# Side-chain swaps in an antibody Fv against a Sulfolobus plasmid protein

The binder covers a helical surface of a conserved conjugative plasmid protein from Sulfolobus acidocaldarius, where charged side chains lie among nonpolar ones. No affinity measurements support this work: structures and outcomes alike are computed.

Target sequence: MELSEVEQRILKALLKKDKMTARELVDASHSSTSVLNPSLEHLIKLGLVNEEREHSFPRRRFVILTESGKEVAQLLVEIERIVEMKKASKSLSSS

Starting Fv: VH: QVQLQESGPELVKPGASVKISCKASGYTLTSDKFSWVKQSNGKSLEWIGIIYPRLGLANYNQKFKGKATLTVDQASSTAYMQLNSLTSEDSAVYYCVRWNILRGGSSYWGQGTTLTVSS VL: DIVLTQSPSSIYASLGERVTLTCKASQDIEIFLNWFQQKPGKSPKTLIYRNDDLQDGVPSRFSGGGSGQDYSLTISSLEFEDIGIYYCLQNYSPNETFGGGTRLEIK

Backbone model:
Amino acid sequence: MELSEVEQRILKALLKKDKMTARELVDASHSSTSVLNPSLEHLIKLGLVNEEREHSFPRRRFVILTESGKEVAQLLVEIERIVEMKKASKSLSSS
Amino acid sequence: QVQLQESGPELVKPGASVKISCKASGYTLTSDKFSWVKQSNGKSLEWIGIIYPRLGLANYNQKFKGKATLTVDQASSTAYMQLNSLTSEDSAVYYCVRWNILRGGSSYWGQGTTLTVSS
Amino acid sequence: DIVLTQSPSSIYASLGERVTLTCKASQDIEIFLNWFQQKPGKSPKTLIYRNDDLQDGVPSRFSGGGSGQDYSLTISSLEFEDIGIYYCLQNYSPNETFGGGTRLEIK
């Protein structure tokens, strides 16, 4: 089963900001609560993210990357870099 | 343990070409990318370019396009950089750098190759 | 090209002091910033990758941090072996660039 675009955006957002609430992730992933919740469940089941709760009031829940999640997120960044290199090369060629 | 071994020092005449090698041991090239760095006068570092060995995809600093060519021989686990039309301004220490794609940026440096271009 | 400006150009500090080096990027580089140490007569060595990830074998007194355009390397307690030049590198762009370096010396 593939990672969805929303799931990929979640992983990359968490690589750039250490931890985020579900509300923050809705914004960062350009999605909705109805899409985000199943996406987080899937990422947790895959072992790519975990949830943590604050120790002090209001004891909010945060989503964090696992070590495997960091590796996957970094591979996604590398794919983008490769694609960008290919686009730049093709653009110079055609101009 | 991964080690990078660069080829030895080079003394060459202006106008010649040189090919510097960087042999990786203890792993396959297919899981890494390699970059090359020039250090002039023991000071400034300049990024020359990077190569993805399995893809054969290279990208260069504009300053080094036409000057440097990056290649890989996968059978020998060796990365190469060729420098053409050498001038005294090419005299420097050249480093190869192995980047671990799976680890997201951990990297290891070769020992450096000193290039001297003199008349 | 993304310009990295390292400051100060030189630091003179006493053993045991906390030392902070800065690297400022000409645009947001989204944590894709790396730190290297070059001891006299040696090749550079990776200290920190991806802003704050410590390379294996590097002492825990080294730490990285920052975001956006502003990044720093901190040595919590300076040791004699820390003498050298420190460089930052961005690999956010496919065209990577180095900072000019910061020389660290013991008083």

Numbering runs sequentially along each chain, and binder residues are marked VH or VL. At the start, VH covers target L75, E78, I82, M85 and K86, while VL meets L15, K16, Q74, V77, R81 and E84. Each variant is built from, and compared with, the best design so far.

## 1. VH Y52W and VH L57I

VH Y52 hydrogen-bonds to target E78 and rests against I82 and M85, while VH L57 lies on M85 and K86. The thing to know about this pair is that it is predicted to weaken the interaction. No reliable pose emerges. Tryptophan lacks the tyrosine hydroxyl and isoleucine branches closer to the backbone, so either could spoil the fit.

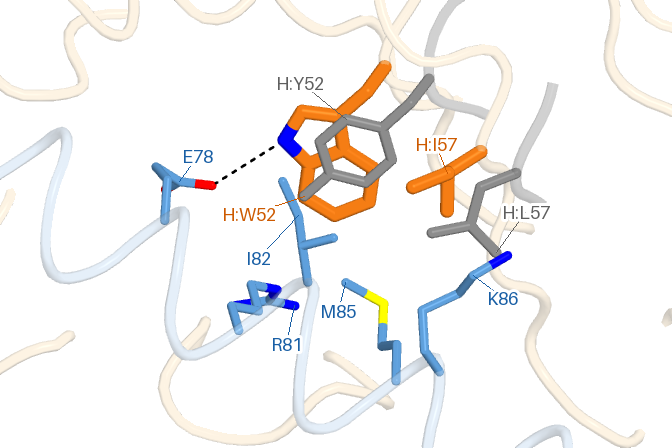
VH Y52W and VH L57I near target E78, I82, M85 and K86, with old side chains gray, new ones orange and target residues blue. The close-ups each come from a single predicted structure, whose polar contacts are dashed; the description keeps to bonds found in a majority of the models.

## 2. VL D53E

VL D53 has no stable contact with the target. For the complex, this swap is predicted to be affinity-neutral. The longer glutamate only grazes target K70, apparently too little to matter, and the starting design stays.

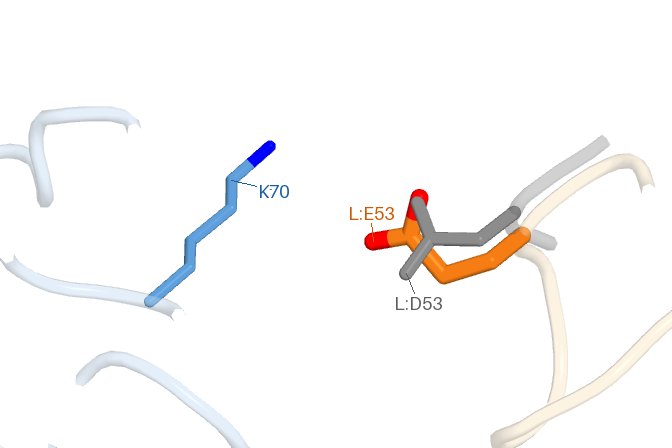
VL D53E beside target K70.

## 3. VH L102Y and VL E30R

VH L102 sits against target L75, and VL E30 forms a salt bridge with K16. With both swaps included, the binder is expected to underperform the best design so far. Its placement is uncertain. Facing a lysine with arginine turns attraction into repulsion, a plausible cause, though the swaps are not separated here.

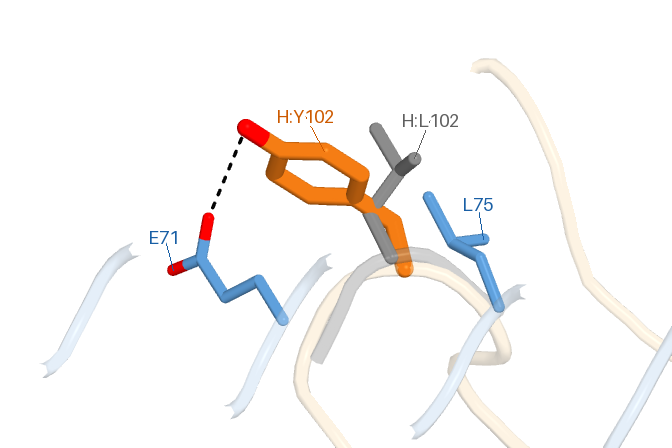
VH L102Y near target E71 and L75.

## 4. VH L55N and VH I101L

VH L55 contacts target I82, and VH I101 leans on E78. For this variant, predicted binding deteriorates. The model finds no dependable pose. Asparagine is a polar partner for the greasy I82, and leucine redistributes the bulk at VH 101; either may contribute.

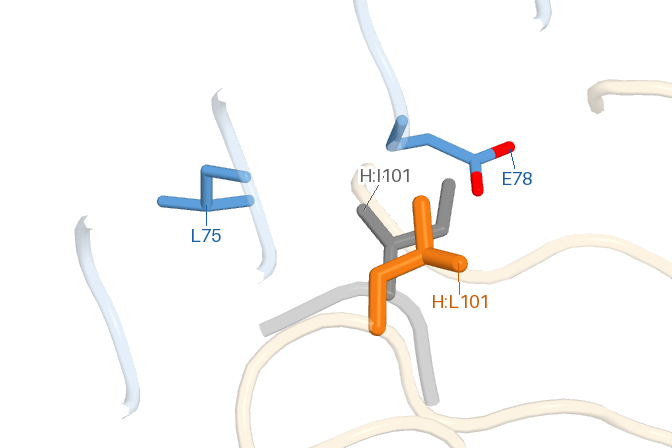
VH I101L near target L75 and E78.

## 5. VH L57S and VH I101A

VH L57 covers target M85 and K86, and VH I101 meets E78. What matters about this pair is a large predicted weakening of the interaction. The complex cannot be placed with confidence. Both swaps shorten nonpolar side chains, which likely leaves gaps along the helix.

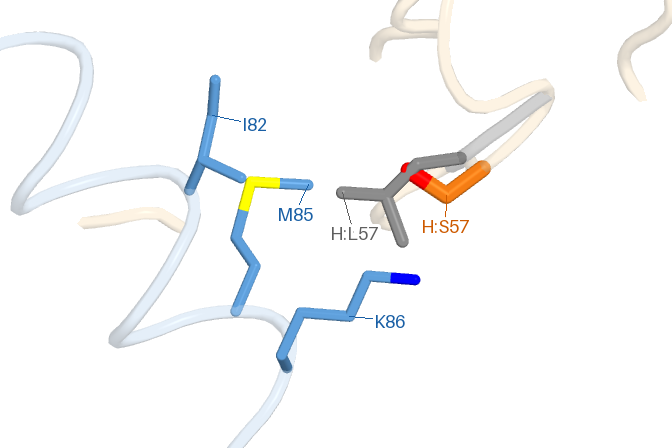
VH L57S, laid onto the earlier design's pose, near target I82, M85 and K86.

## 6. VL F32V

VL F32 rests on target V77. In the modelled complex, this swap sharply reduces affinity. No trustworthy pose remains. Valine is also hydrophobic, so the ring's reach and broad face seem to be what this spot needs.

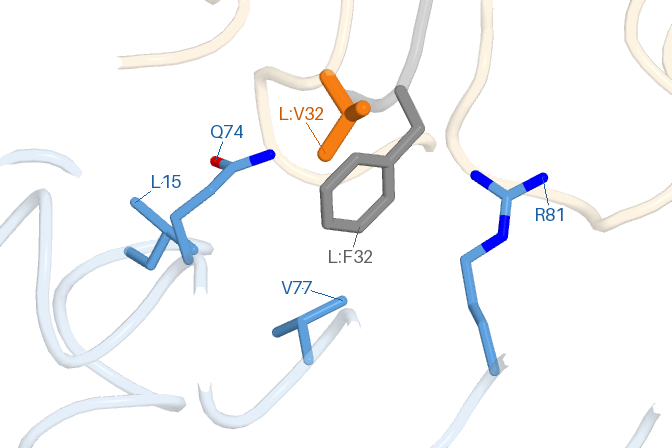
VL F32V among target L15, Q74, V77 and R81.

## 7. VH A58V and VH G104Y

VH A58 brushes target M85, and VH G104 is only just in contact with Q74. Carrying these swaps, the binder is predicted to trail the best design so far. Valine stays marginal, while tyrosine settles against K70 and Q74, and the hydrogen bond from VL R50 to Q74 disappears. The ring may gain its contacts by crowding out a more useful one.

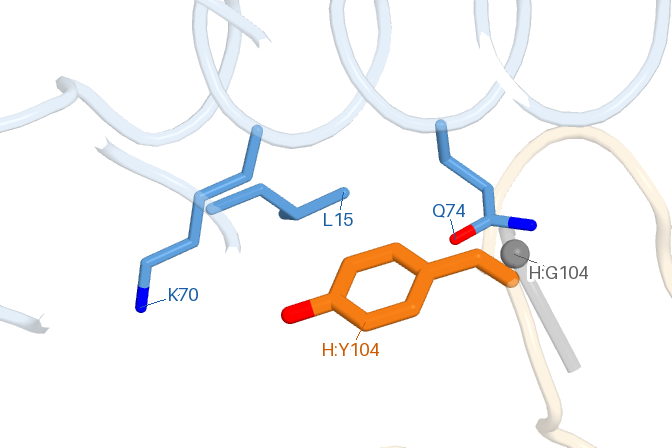
VH G104Y near target L15, K70 and Q74.

## 8. VH L102Y and VL E96F

VH L102 touches target L75, whereas VL E96 has no lasting target contact. For this variant, computed binding improves, and both swaps carry forward. Tyrosine spans E71 and L75, and neighboring VH I101 now reaches L75 too. VL F96 makes no stable contact. Wider coverage of the helix is a plausible reason, but an indirect effect of phenylalanine cannot be excluded. The result also casts suspicion on VL E30R in variant 3.

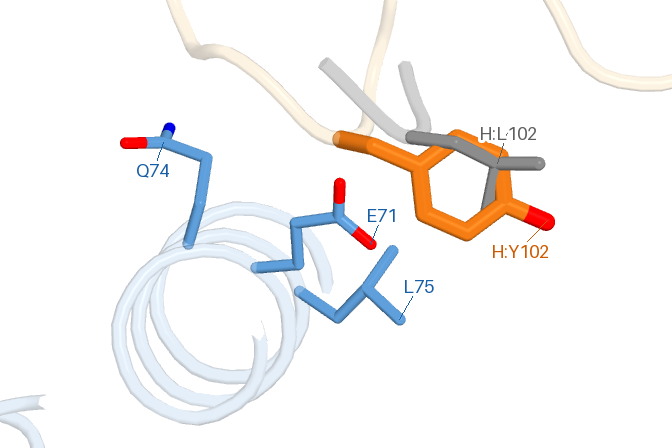
VH L102Y near target E71, Q74 and L75.

## 9. VH I101W

VH I101 now nestles against target L75 and E78. The thing to know about this swap is that it greatly weakens the predicted interaction. The pose becomes unreliable, perhaps because the indole is too large. Together with the paired leucine and alanine variants, this suggests a site sensitive to both size and shape.

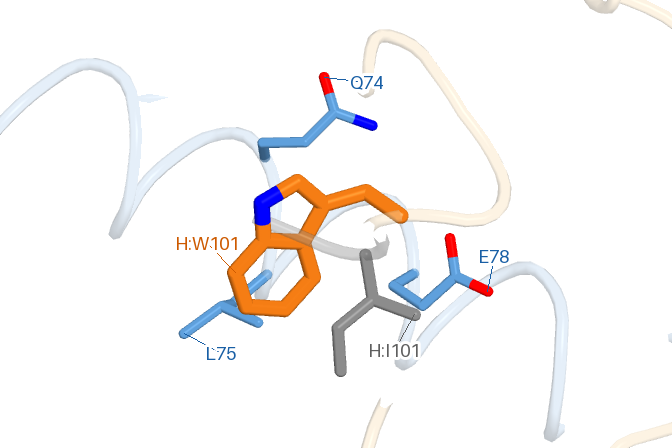
VH I101W, laid onto the earlier design's pose, near target Q74, L75 and E78.

## 10. VL N91R and VL Y92D

VL N91 makes a backbone hydrogen bond with target R81, which VL Y92 skims. For the complex, the pair is predicted to reduce affinity. The hydrogen bond survives, but the new arginine puts positive charge beside R81, and aspartate remains peripheral. VH I101 loses L75 and VH Y102 loses E71, so repulsion may be shifting the whole binder.

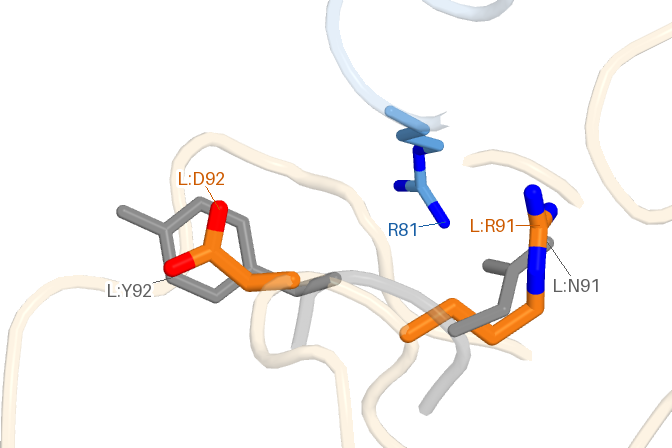
VL N91R and VL Y92D beside target R81.

## 11. VH Y52R and VH G104Y

VH Y52 engages target E78, I82 and M85, while VH G104 grazes Q74. With these swaps in place, the binder is expected to fall far behind the best design so far. No convincing pose is found. Arginine could pair with E78 but probably replaces the ring poorly against I82 and M85, and tyrosine at VH 104 may again crowd Q74.

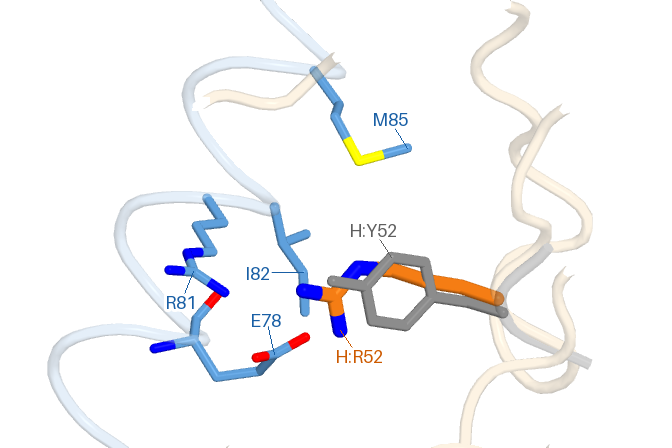
VH Y52R, laid onto the earlier design's pose, near target E78, R81, I82 and M85.

## 12. VL D53E and VL Y92H

In the best design so far, VL D53 forms a salt bridge with target K70, and VL Y92 lightly touches R81. For this variant, predicted binding improves, and both swaps are kept. Glutamate retains the bridge and histidine stays at the fringe of R81, so the contacts do not explain the gain. VL D53E alone was neutral earlier, but in a different background, which leaves the credit unsettled.

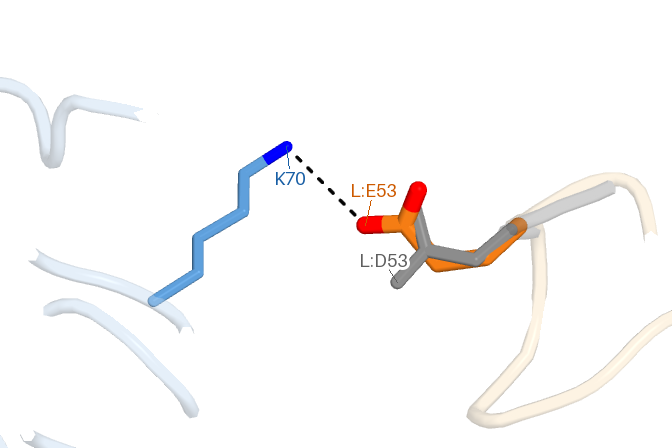
VL D53E beside target K70.

## 13. VH Y102I and VL E30Q

VH Y102 lies across target E71 and L75, and VL E30 pairs with K16. The point about these swaps is that they weaken the modelled interaction. Isoleucine keeps E71, but both it and VH I101 lose L75. Glutamine still touches K16, with a hydrogen bond replacing the salt bridge. Less nonpolar burial and the lost charge pair could each cost something.

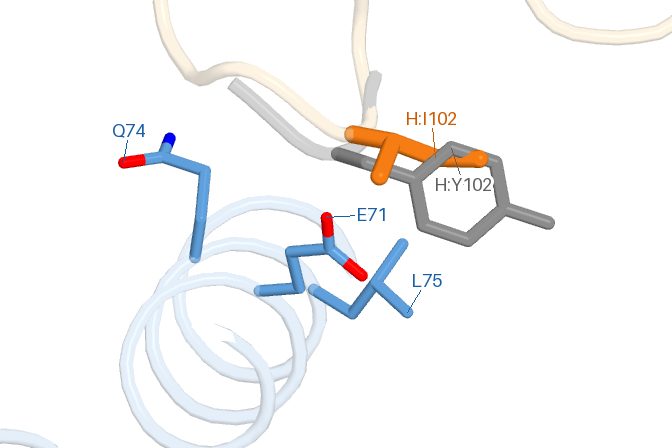
VH Y102I near target E71, Q74 and L75.

## 14. VL R50L

VL R50 lies against target L15 and hydrogen-bonds to Q74. For the complex, this swap is predicted to lower affinity greatly. Leucine touches Q74 without bonding to it. VH G104 gains a backbone hydrogen bond to Q74 and VL I31 reaches L15, but VH I101 loses L75 and VH Y102 loses E71. Arginine's length and polar tip apparently help position both chains.

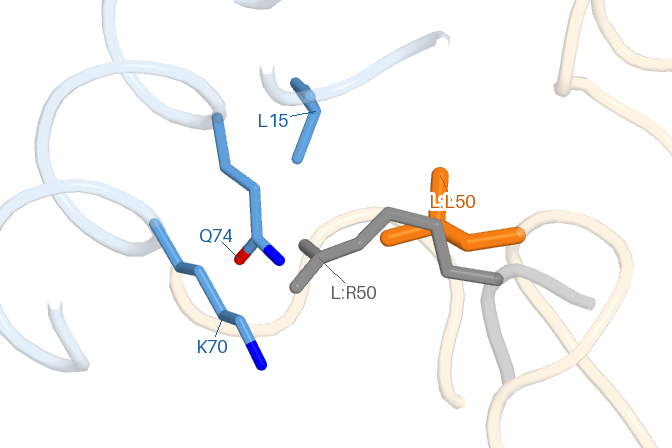
VL R50L near target L15, K70 and Q74.

## 15. VH L57N and VL R50E

VH L57 rests on target M85 and K86, while VL R50 links L15 and Q74. As long as both swaps are included, the binder is expected to lag far behind the best design so far. Its position is unresolved. Asparagine offers M85 little nonpolar surface, and glutamate lacks arginine's reach and hydrogen-bond donors, so both are suspect.

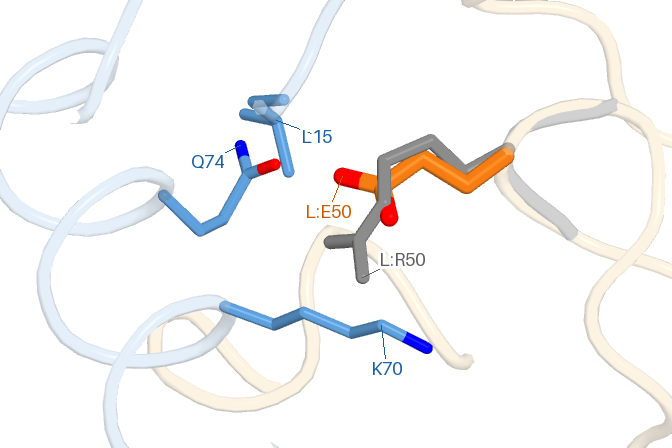
VL R50E, laid onto the earlier design's pose, near target L15, K70 and Q74.

## 16. VL P94L

VL P94 touched target E84 at the start but has no persistent contact in the best design so far. For this variant, computed binding improves, and the swap is retained. Leucine fits against R81, E84 and M85. VL F32 also reaches K16, and VH K33 no longer sits close to the like-charged R81. Leucine likely helps by covering methionine and the nonpolar stems of the charged side chains.

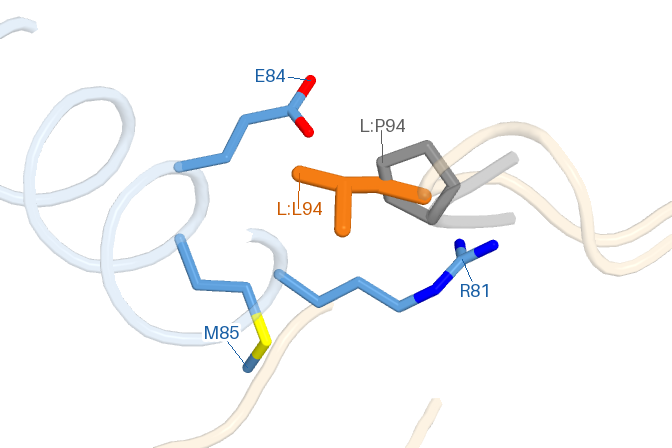
VL P94L near target R81, E84 and M85.

## What this target wants from a binder

The best design overall carries VH L102Y and VL D53E, Y92H, P94L and E96F. It is predicted to bind far better than the start, with moderate confidence in its interface.

Final Fv: VH: QVQLQESGPELVKPGASVKISCKASGYTLTSDKFSWVKQSNGKSLEWIGIIYPRLGLANYNQKFKGKATLTVDQASSTAYMQLNSLTSEDSAVYYCVRWNIYRGGSSYWGQGTTLTVSS VL: DIVLTQSPSSIYASLGERVTLTCKASQDIEIFLNWFQQKPGKSPKTLIYRNDELQDGVPSRFSGGGSGQDYSLTISSLEFEDIGIYYCLQNHSLNFTFGGGTRLEIK

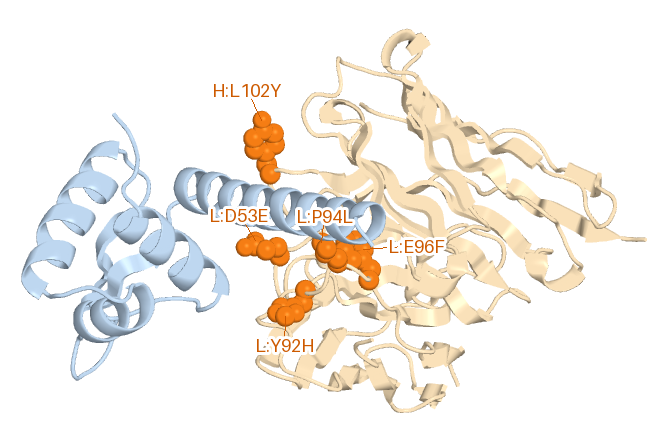
The whole final complex, with the target pale blue, the binder pale orange and side chains that differ from the start as orange spheres.

The predictions favor well-fitted nonpolar cover along the helix. Single swaps support a ring at VL 32 against target V77, isoleucine over tryptophan at VH 101 against L75 and E78, and leucine at VL 94 against R81, E84 and M85. Paired swaps suggest, less firmly, tyrosine at VH 52 and VH 102, and leucine at VH 55 and VH 57 over I82 and M85.

Among polar contacts, VL R50 at target Q74 has the clearest support. The favored design also pairs VH K33 with E78, VL E30 with K16 and VL E53 with K70, and makes backbone hydrogen bonds from VL N91 and VL H92 to R81.

The predictions argue against shrinking the nonpolar contacts or making them polar, adding large rings at VH 101 or VH 104, replacing VL R50, and placing positive charge beside target K16 or R81.